# Mutations in a minibinder against a Solidesulfovibrio dehydratase

The binder covered a mixed surface on 3-hydroxyacyl-ACP dehydratase from Solidesulfovibrio: a hydrophobic helical patch of isoleucine and methionine, a neighbouring strand, a loop containing glycines and aromatic residues, and the start of the N-terminal helix.

Target sequence: MSELNKAILAASRGDARMERDGWVCREFVFREDFPGFDGHFPNYPVLPAIIQMMAGASLTASWLGRIPEVCQVKNAKFMAPIHPNAVVHIHARAQGLETAEIRVLLGDRLAATFTLGFSLAV

Starting binder sequence: SLDEEFQELRDRFASAIEEVKKENPNADPDELKQIKRFFFALISDAKKQPPKEQKKQLKELRRQFDAFLDSLVLRSR

Backbone model:
Amino acid sequence: MSELNKAILAASRGDARMERDGWVCREFVFREDFPGFDGHFPNYPVLPAIIQMMAGASLTASWLGRIPEVCQVKNAKFMAPIHPNAVVHIHARAQGLETAEIRVLLGDRLAATFTLGFSLAV
Amino acid sequence: SLDEEFQELRDRFASAIEEVKKENPNADPDELKQIKRFFFALISDAKKQPPKEQKKQLKELRRQFDAFLDSLVLRSR
């Protein structure tokens, strides 16, 4: 497992939980020392889109048994910045055999949404 | 053109990843490969949007590229 994926999983709070309609949810808190924060704006750090997508991919392991190799992104929208110490809920649902719908929430606010396409090859 | 700007961004990101490998021998090559795949997938998704949205996403992808590269350099040492 990569160091960045280890850091993302270390930012998780508790286990992934099954929800209604096939959704899996996990809570994350990315603290100020998280390695993925942008150093360009030290007074206004924002969680990179790539980290949000990697965290979403980590949730698909709940039904795949491992973090898959992502090869496609569809319809990505990043609608609100995520700052350090914010409580983030990430929801994932299988959309097809090799695709998953991901939603990133700050409370009731939808901060990002995207579909990941992945490969299950070993 | 927009196609040329997306290609330039892809090439610039690939080159930056190669520089990270050279300057940081402790960097995990599989991790860098996966990071590159995510970024290229974002570019591919952006290119499927209408032209107005493409311009908007290109600007954001440039910001994401710069921010993420700085984060990698600060953490990889």
């Amino acid at each position: 497992m990569s160091e960045l994926n280890k850091a993302i999983l270390a930012a998780s709070r508790g286990d992934a939980r099954m929800e209604r309609d096939g959704w899996v949810c996990r809570e994350f808190v990315f603290r100020e020392d998280f390695p993925g924060f942008d150093g360009h704006f030290p007074n206004y750090p924002v969680l990179p889109a790539i980290i949000q997508m990697m965290a979403g991919a980590s949730l698909t392991a709940s039904w795949l048994g491992r973090i898959p190799e992502v090869c496609q992104v569809k319809n990505a929208k990043f609608m609100a910045p995520i700052h350090p110490n914010a409580v983030v809920h990430i929801h994932a649902r299988a959309q097809g055999l090799e695709t998953a719908e991901i939603r990133v929430l700050l409370g009731d606010r939808l901060a990002a949404t995207f579909t990941l396409g992945f490969s299950l090859a070993v | 053109s927009l196609d040329e700007e997306f290609q330039e961004l892809r090439d610039r990101f690939a080159s930056a990843i190669e520089e990270v490998k050279k300057e940081n021998p402790n960097a995990d090559p599989d991790e860098l490969k996966q990071i590159k795949r995510f970024f290229f997938a974002l570019i591919s998704d952006a290119k499927k949007q209408p032209p107005k949205e493409q311009k908007k996403q290109l600007k954001e992808l440039r910001r994401q590229f710069d921010a993420f590269l700085d984060s990698l350099v600060l953490r990889s040492r």

The 77-residue minibinder met this surface with its second and third helices. Binder Phe38, Phe39, Leu42 and Phe68 covered the patch formed by target Ile50, Ile51, Met53 and Met54, and binder Arg37 made a salt bridge with target Glu69.

All structures were predicted, and every binding outcome was computed from their interfaces rather than measured. Each variant was made from, and compared with, the best design up to that point, called the template.

## Q34G

Q34G, in helix 2, was predicted to diminish binding sharply, and the starting design remained the template. Neither the original glutamine nor the glycine held a steady contact with the target, so the contacts did not explain the drop. Glycine makes a backbone more flexible and may have destabilized this part of the helix.

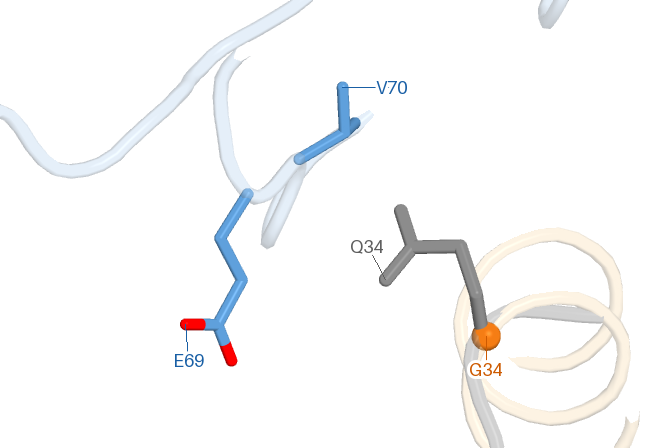
Close-up of Q34G, with the old side chain in gray, the new residue in orange, and target Glu69 and Val70 in blue. In every panel, a dashed line is a polar contact in that particular model; the discussion ignores those that don't recur across predictions.

## Q34E

With Q34E at the same position, computed binding went up. Where glutamine had found no lasting partner, glutamate hydrogen-bonded to target Ser2 and Asn5 and rested against Met54. The two side chains are nearly the same size, but a carboxylate is a stronger hydrogen-bond acceptor than an amide, which probably suited the hydroxyl and amide donors near the target's N terminus. This variant became the template.

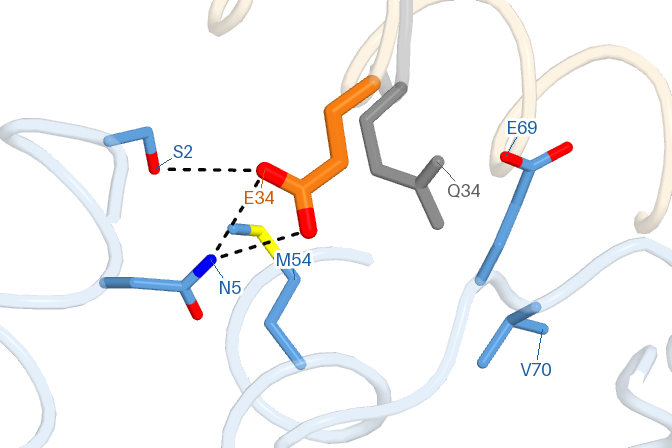
Q34E is shown with target Ser2, Asn5, Met54, Glu69 and Val70.

## A67G

The helix 3 mutation A67G left the ranking essentially unchanged and was not kept. The alanine methyl group had leaned on target Phe41, whereas glycine only grazed the loop from Asp38 to Phe41. Binder Glu34 also lost its contact with target Met54. Neither packing contact appeared to be essential in this template.

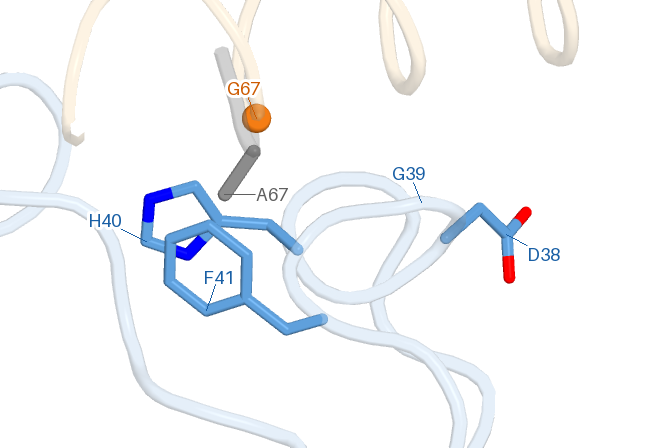
A67G is shown beside target Asp38, Gly39, His40 and Phe41.

## D45N

The modelled interface deteriorated severely with D45N in helix 2, and the template was retained. Binder Asp45 had lain against target Val73 and Lys74 while hydrogen-bonding to the backbone of Asn75 and Ala76. Asparagine kept those backbone partners but packed against Ala76 instead. Elsewhere, binder Ala41 lost target Gln72, and binder Phe68 reached target Leu4.

Because asparagine closely matches aspartate in shape, the result pointed to the missing charge. A carboxylate accepts strong hydrogen bonds from backbone NH groups, and the nearby target Lys74 may have added electrostatic attraction.

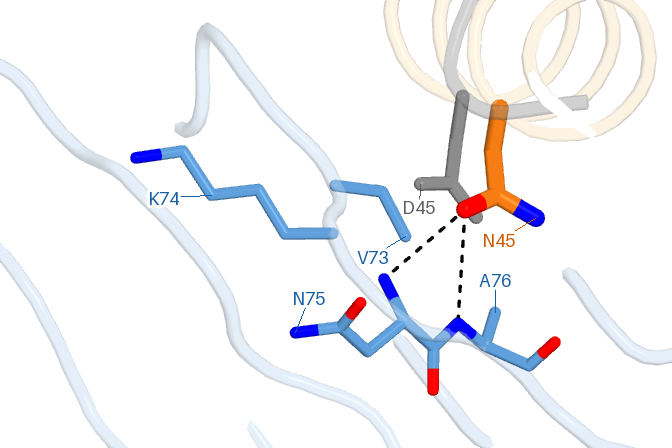
D45N is shown with target Val73, Lys74, Asn75 and Ala76.

## E34Q + E53M

E34Q + E53M ranked lower than the template and was discarded. Back at binder position 34, glutamine gave up the hydrogen bonds to target Ser2 and Asn5 and only brushed Asn5 and Met54, although binder Glu31 picked up a bond to Ser2. Binder position 53, in helix 3, had no stable target contact as either glutamate or methionine. The earlier single mutation at position 34 made the reversion the likely cause, but an effect of E53M could not be excluded.

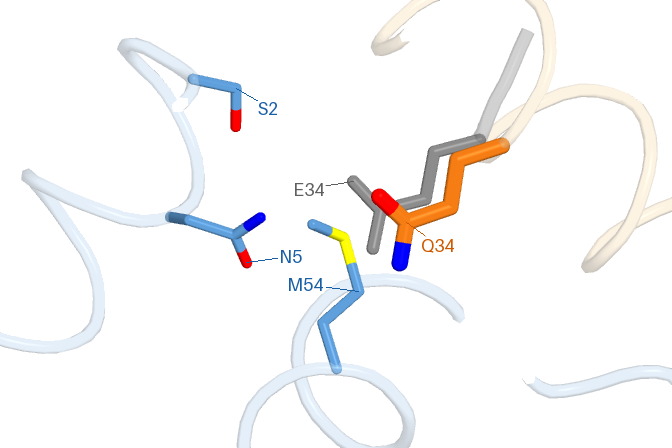
E34Q is shown with target Ser2, Asn5 and Met54.

## D45S + L74K

Combining D45S + L74K was expected to hurt binding badly, so neither mutation was carried forward. Serine hydrogen-bonded to the backbone of target Val73, but lacked aspartate's packing and its bonds to Asn75 and Ala76. Near the end of helix 3, binder Leu74 had only skimmed target Asp38, and lysine formed no steady contact despite its complementary charge. A short, neutral residue at position 45 was the more plausible cause, though the two mutations were not separated. A new bond from binder Asp28 to the backbone of target Glu3 evidently did not compensate.

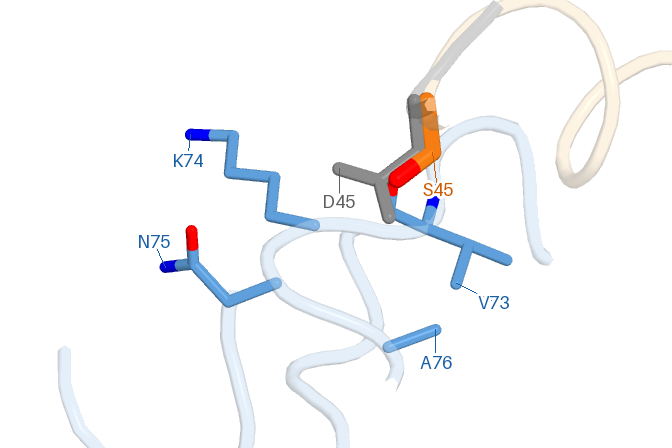
D45S is shown beside the target segment from Val73 to Ala76.

## Q64E

Q64E, in helix 3, was predicted to boost binding. Glutamine had packed against target Ala49 and hydrogen-bonded to its backbone. Glutamate preserved these interactions, added a hydrogen bond to target His40, and packed against His40 and Pro48. Both carboxylate oxygens can accept hydrogen bonds, which may have let one side chain link the histidine to the backbone at the start of the hydrophobic helix. Although binder Glu34 lost contact with target Met54, this variant became the template, now carrying Q34E + Q64E.

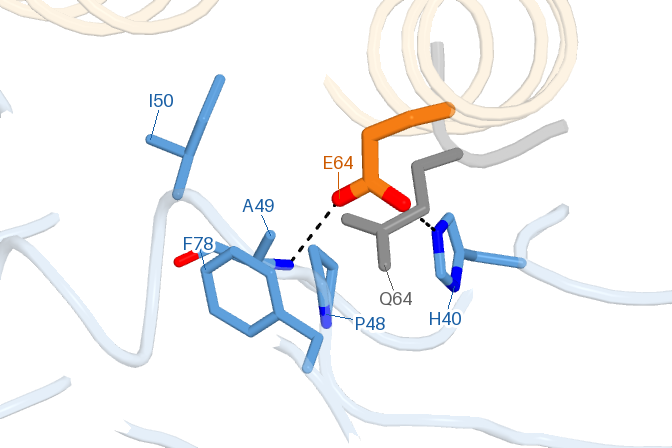
Q64E is shown with target His40, Pro48, Ala49, Ile50 and Phe78.

## D45F

Computed binding went down steeply with D45F, which was rejected. The aromatic ring lay against target Lys74, Asn75 and Ala76 but could not reproduce aspartate's hydrogen bonds to the backbone. Binder Glu34 regained target Met54, while binder Leu74 lost target Asp38. Nonpolar bulk seemed a poor substitute at this site, possibly because it covered polar backbone groups without offering them a partner.

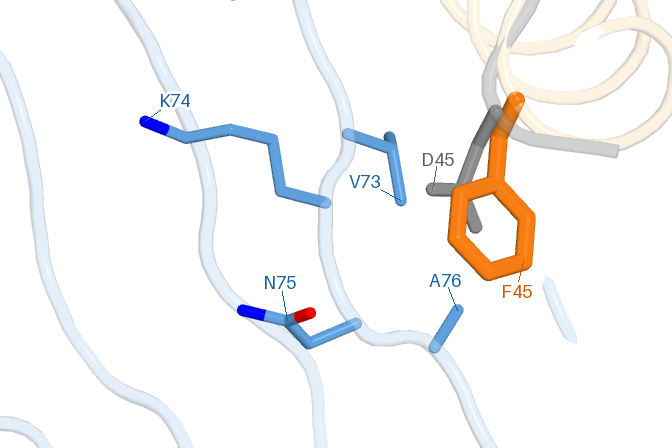
D45F is shown with target Val73, Lys74, Asn75 and Ala76.

## R63E

R63E, a charge reversal in helix 3, made no appreciable difference to computed binding, and the template kept its arginine. Binder Arg63 had rested on target Phe41, a ring that the shorter glutamate scarcely reached. This suggested that neither the positive charge nor that contact contributed much.

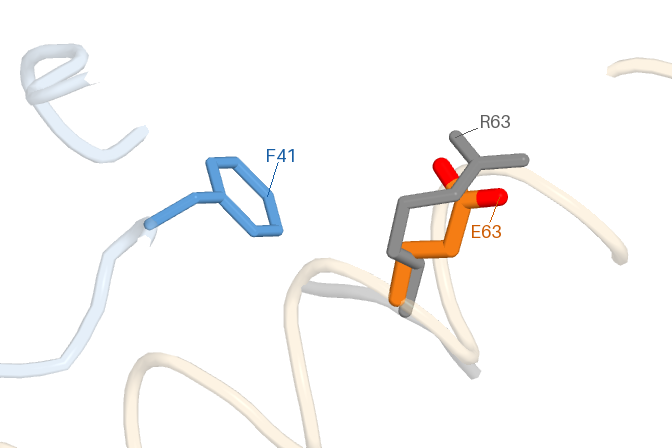
R63E is shown next to target Phe41.

## D28E

The variant with D28E, in the loop before helix 2, ranked about level with the template and was not adopted. Aspartate had made only glancing contact with target Ser2 and Glu3. The longer glutamate packed against Glu3 and hydrogen-bonded to its backbone, and binder Ile35 gained contact with target Ile50. However, the mutation also brought the binder's carboxylate close to that of Glu3, and repulsion may have cancelled the gains.

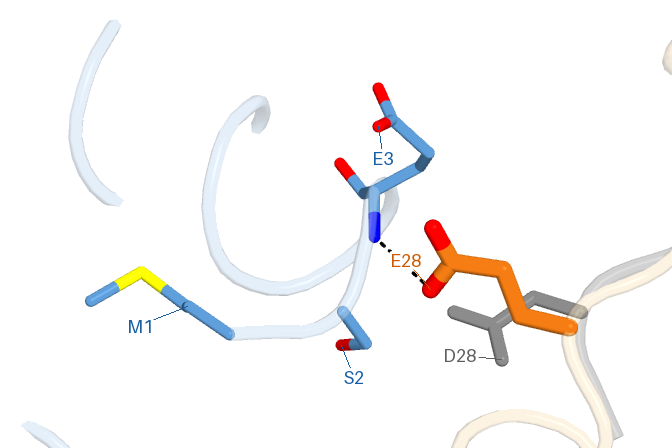
D28E is shown with target Met1, Ser2 and Glu3.

## D30E + A67G

The modelled interface improved with D30E + A67G, and both mutations entered the template. Binder position 30, in helix 2, had no persistent target contact before or after. At position 67, alanine had packed against target His40 and Phe41, while glycine lightly touched those residues and Gly39. Binder Asp70 gained contact with target Gly39.

Removing the methyl group may have let helix 3 settle differently against the loop, and glutamate generally favors a helix more than aspartate does. Neither mutation could be given the credit: D30E was not tried alone, and A67G alone had been neutral in a template that lacked Glu64.

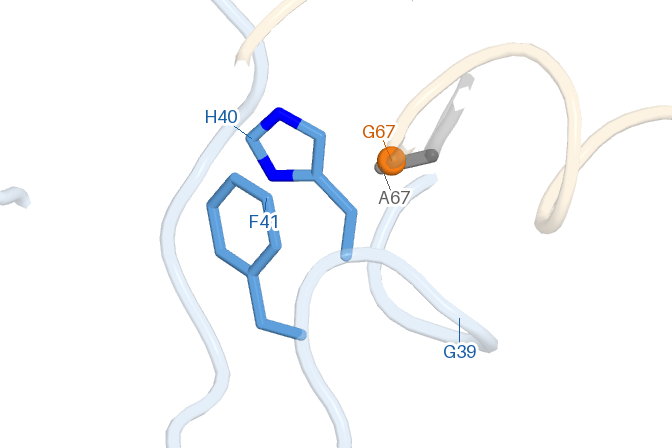
A67G is shown with target Gly39, His40 and Phe41.

## A41L + R63E

Computed binding held roughly steady with A41L + R63E, leaving the template as it was. In helix 2, binder Ala41 had contacted target Gln72 and Val73, and leucine extended that coverage to Val70 and Cys71. Glutamate at binder position 63 again loosened the contact with target Phe41. Since R63E had been neutral on its own, the added bulk along the strand appeared to be tolerated without bringing a benefit.

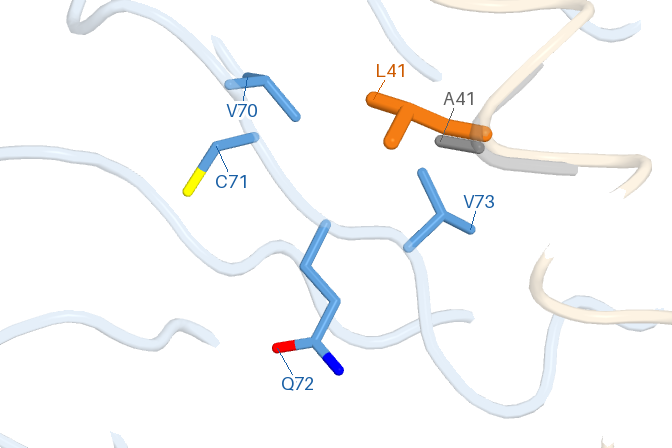
A41L is shown with target Val70, Cys71, Gln72 and Val73.

## D45N

Introduced into the updated template, D45N ranked lower and was set aside. This time asparagine retained only the bond to the backbone of target Asn75, losing the bond to Ala76 and the packing along Val73 to Asn75. In helix 3, binder Ser71 gained hydrogen bonds to the backbone of target Gly36, Gly39 and His40, but these apparently did not make up the loss. The same direction of change in two templates strengthened the case for a charged acceptor at position 45.

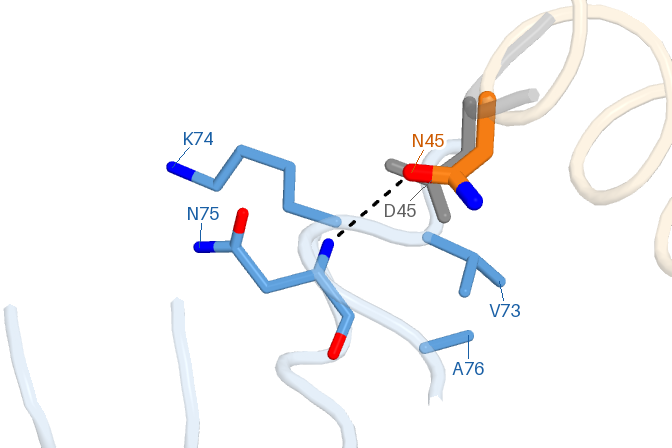
D45N is shown beside target residues Val73 through Ala76.

## A16G

A16G, in helix 1, was expected to help binding and was taken into the template. Neither alanine nor glycine engaged the target from this position. The contact changes appeared in helix 3, where binder Ser71 packed against target Gly36 and hydrogen-bonded to the backbone of Gly36 and Gly39, while binder Asp70 lost Gly39. A small adjustment in how the binder's helices fitted together could have produced this shift, but the contacts gave no direct explanation.

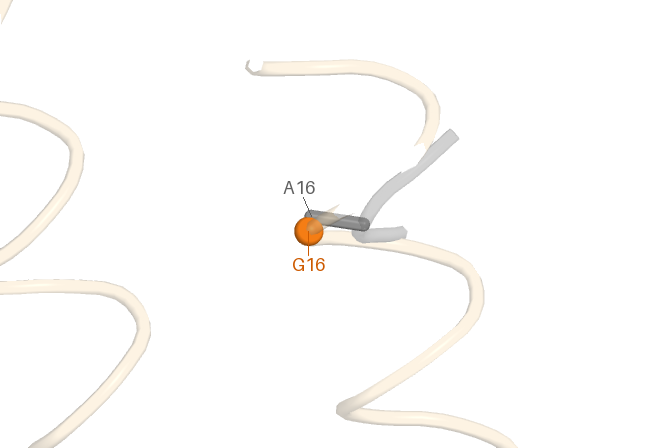
A16G is shown in the binder, with no target residue close enough to be drawn.

## D45S + G67A

D45S + G67A ranked far lower, and the template stood. Serine hydrogen-bonded to the backbone of target Val73 and Asn75 but lacked aspartate's packing and its bond to Ala76. The restored binder Ala67 sat against target His40 and Phe41, while binder Ser71 lost its packing with Gly36 and its bonds to the backbone of Gly39 and His40. Binder Arg37 and Leu42 gained contacts with target Val70 and Val73, respectively. With both the strand side and the loop side disturbed, either mutation could have contributed.

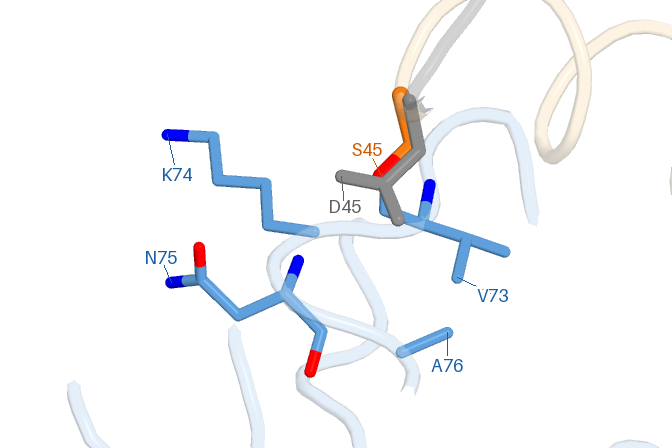
D45S is shown with target Val73, Lys74, Asn75 and Ala76.

## E64I

E64I was predicted to diminish binding and was not retained. Isoleucine contacted target Phe78 in place of glutamate's hydrogen bonds and packing around His40, Pro48 and Ala49. Binder Phe38 and Leu42 gained target Val73, but binder Ile35 lost target Leu4 and Ile50, and binder Glu31 lost its bond to the backbone of target Glu3. Glutamate had now outranked both glutamine and isoleucine at position 64, consistent with a site that favored a strong hydrogen-bond acceptor.

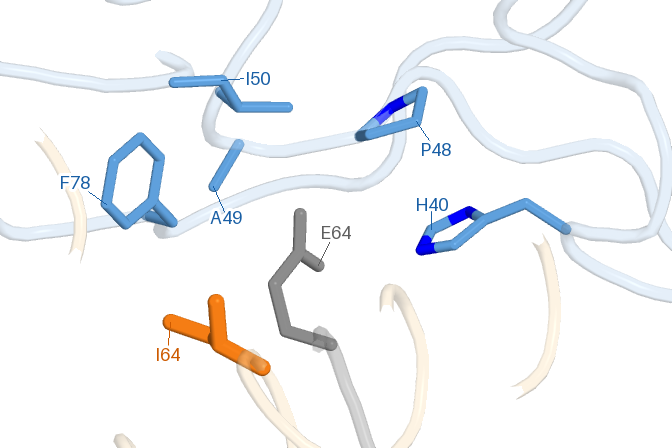
E64I is shown with target His40, Pro48, Ala49, Ile50 and Phe78.

## G67L

With G67L, the modelled interface deteriorated greatly, and glycine was kept. Leucine packed against target His40 and Phe41, which glycine had only brushed, but its neighbours in helix 3 lost interactions. Binder Glu64 no longer packed against target His40, binder Phe68 lost target Ile51, and binder Ser71 lost its bond to the backbone of target Gly36. The large side chain probably wedged the helix away from the loop, in a space that could accommodate glycine or alanine.

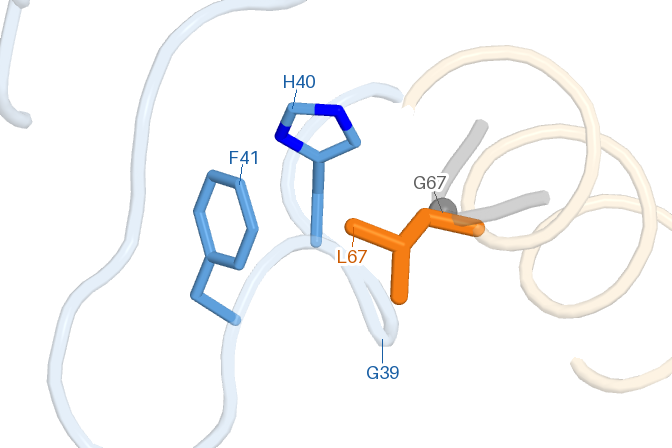
G67L is shown with target Gly39, His40 and Phe41.

## A16G + D30E + Q34E + Q64E + A67G

The best design overall carried A16G + D30E + Q34E + Q64E + A67G. It ranked far higher than the starting design, and its interface was predicted with confidence.

Final binder sequence: SLDEEFQELRDRFASGIEEVKKENPNADPEELKEIKRFFFALISDAKKQPPKEQKKQLKELRREFDGFLDSLVLRSR

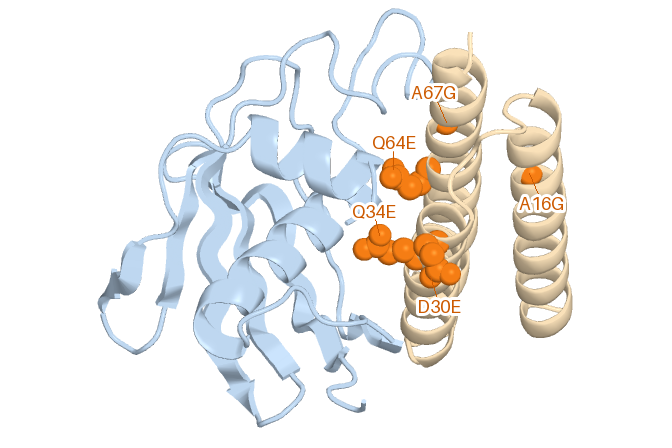
The whole final complex is shown with the target in pale blue, the binder in pale orange, and the side chains that differ from the start as orange spheres.

## What the predictions favored

The predictions favored a hydrophobic centre bordered by well-placed carboxylates. Binder Ile35, Phe38, Phe39, Leu42 and Phe68 covered the target's isoleucine and methionine patch, with binder Glu31 at the target's N terminus and binder Arg37 paired with target Glu69. None of these positions was mutated, so their importance was inferred from contacts alone.

The clearest evidence concerned three acidic binder residues: Glu34 facing target Ser2 and Asn5, Asp45 facing the backbone of target Asn75 and Ala76, and Glu64 facing target His40 and the Ala49 backbone. Each outranked its neutral amide counterpart, and every variant that replaced Asp45 ranked lower. Negative charge seemed useful where it met suitable donors, since adding it at position 63 changed little. Binder position 67 was best kept small, probably so that Glu64, Phe68 and Ser71 could lie close to the target. Binder Gly16 and Glu30 made no steady target contact and offered no general rule.

The predictions argued against removing the carboxylates at binder positions 34, 45 and 64, placing glycine at 34, putting hydrophobic side chains at 45 or 64, and crowding the target's His40 and Phe41 loop with a bulky residue at 67.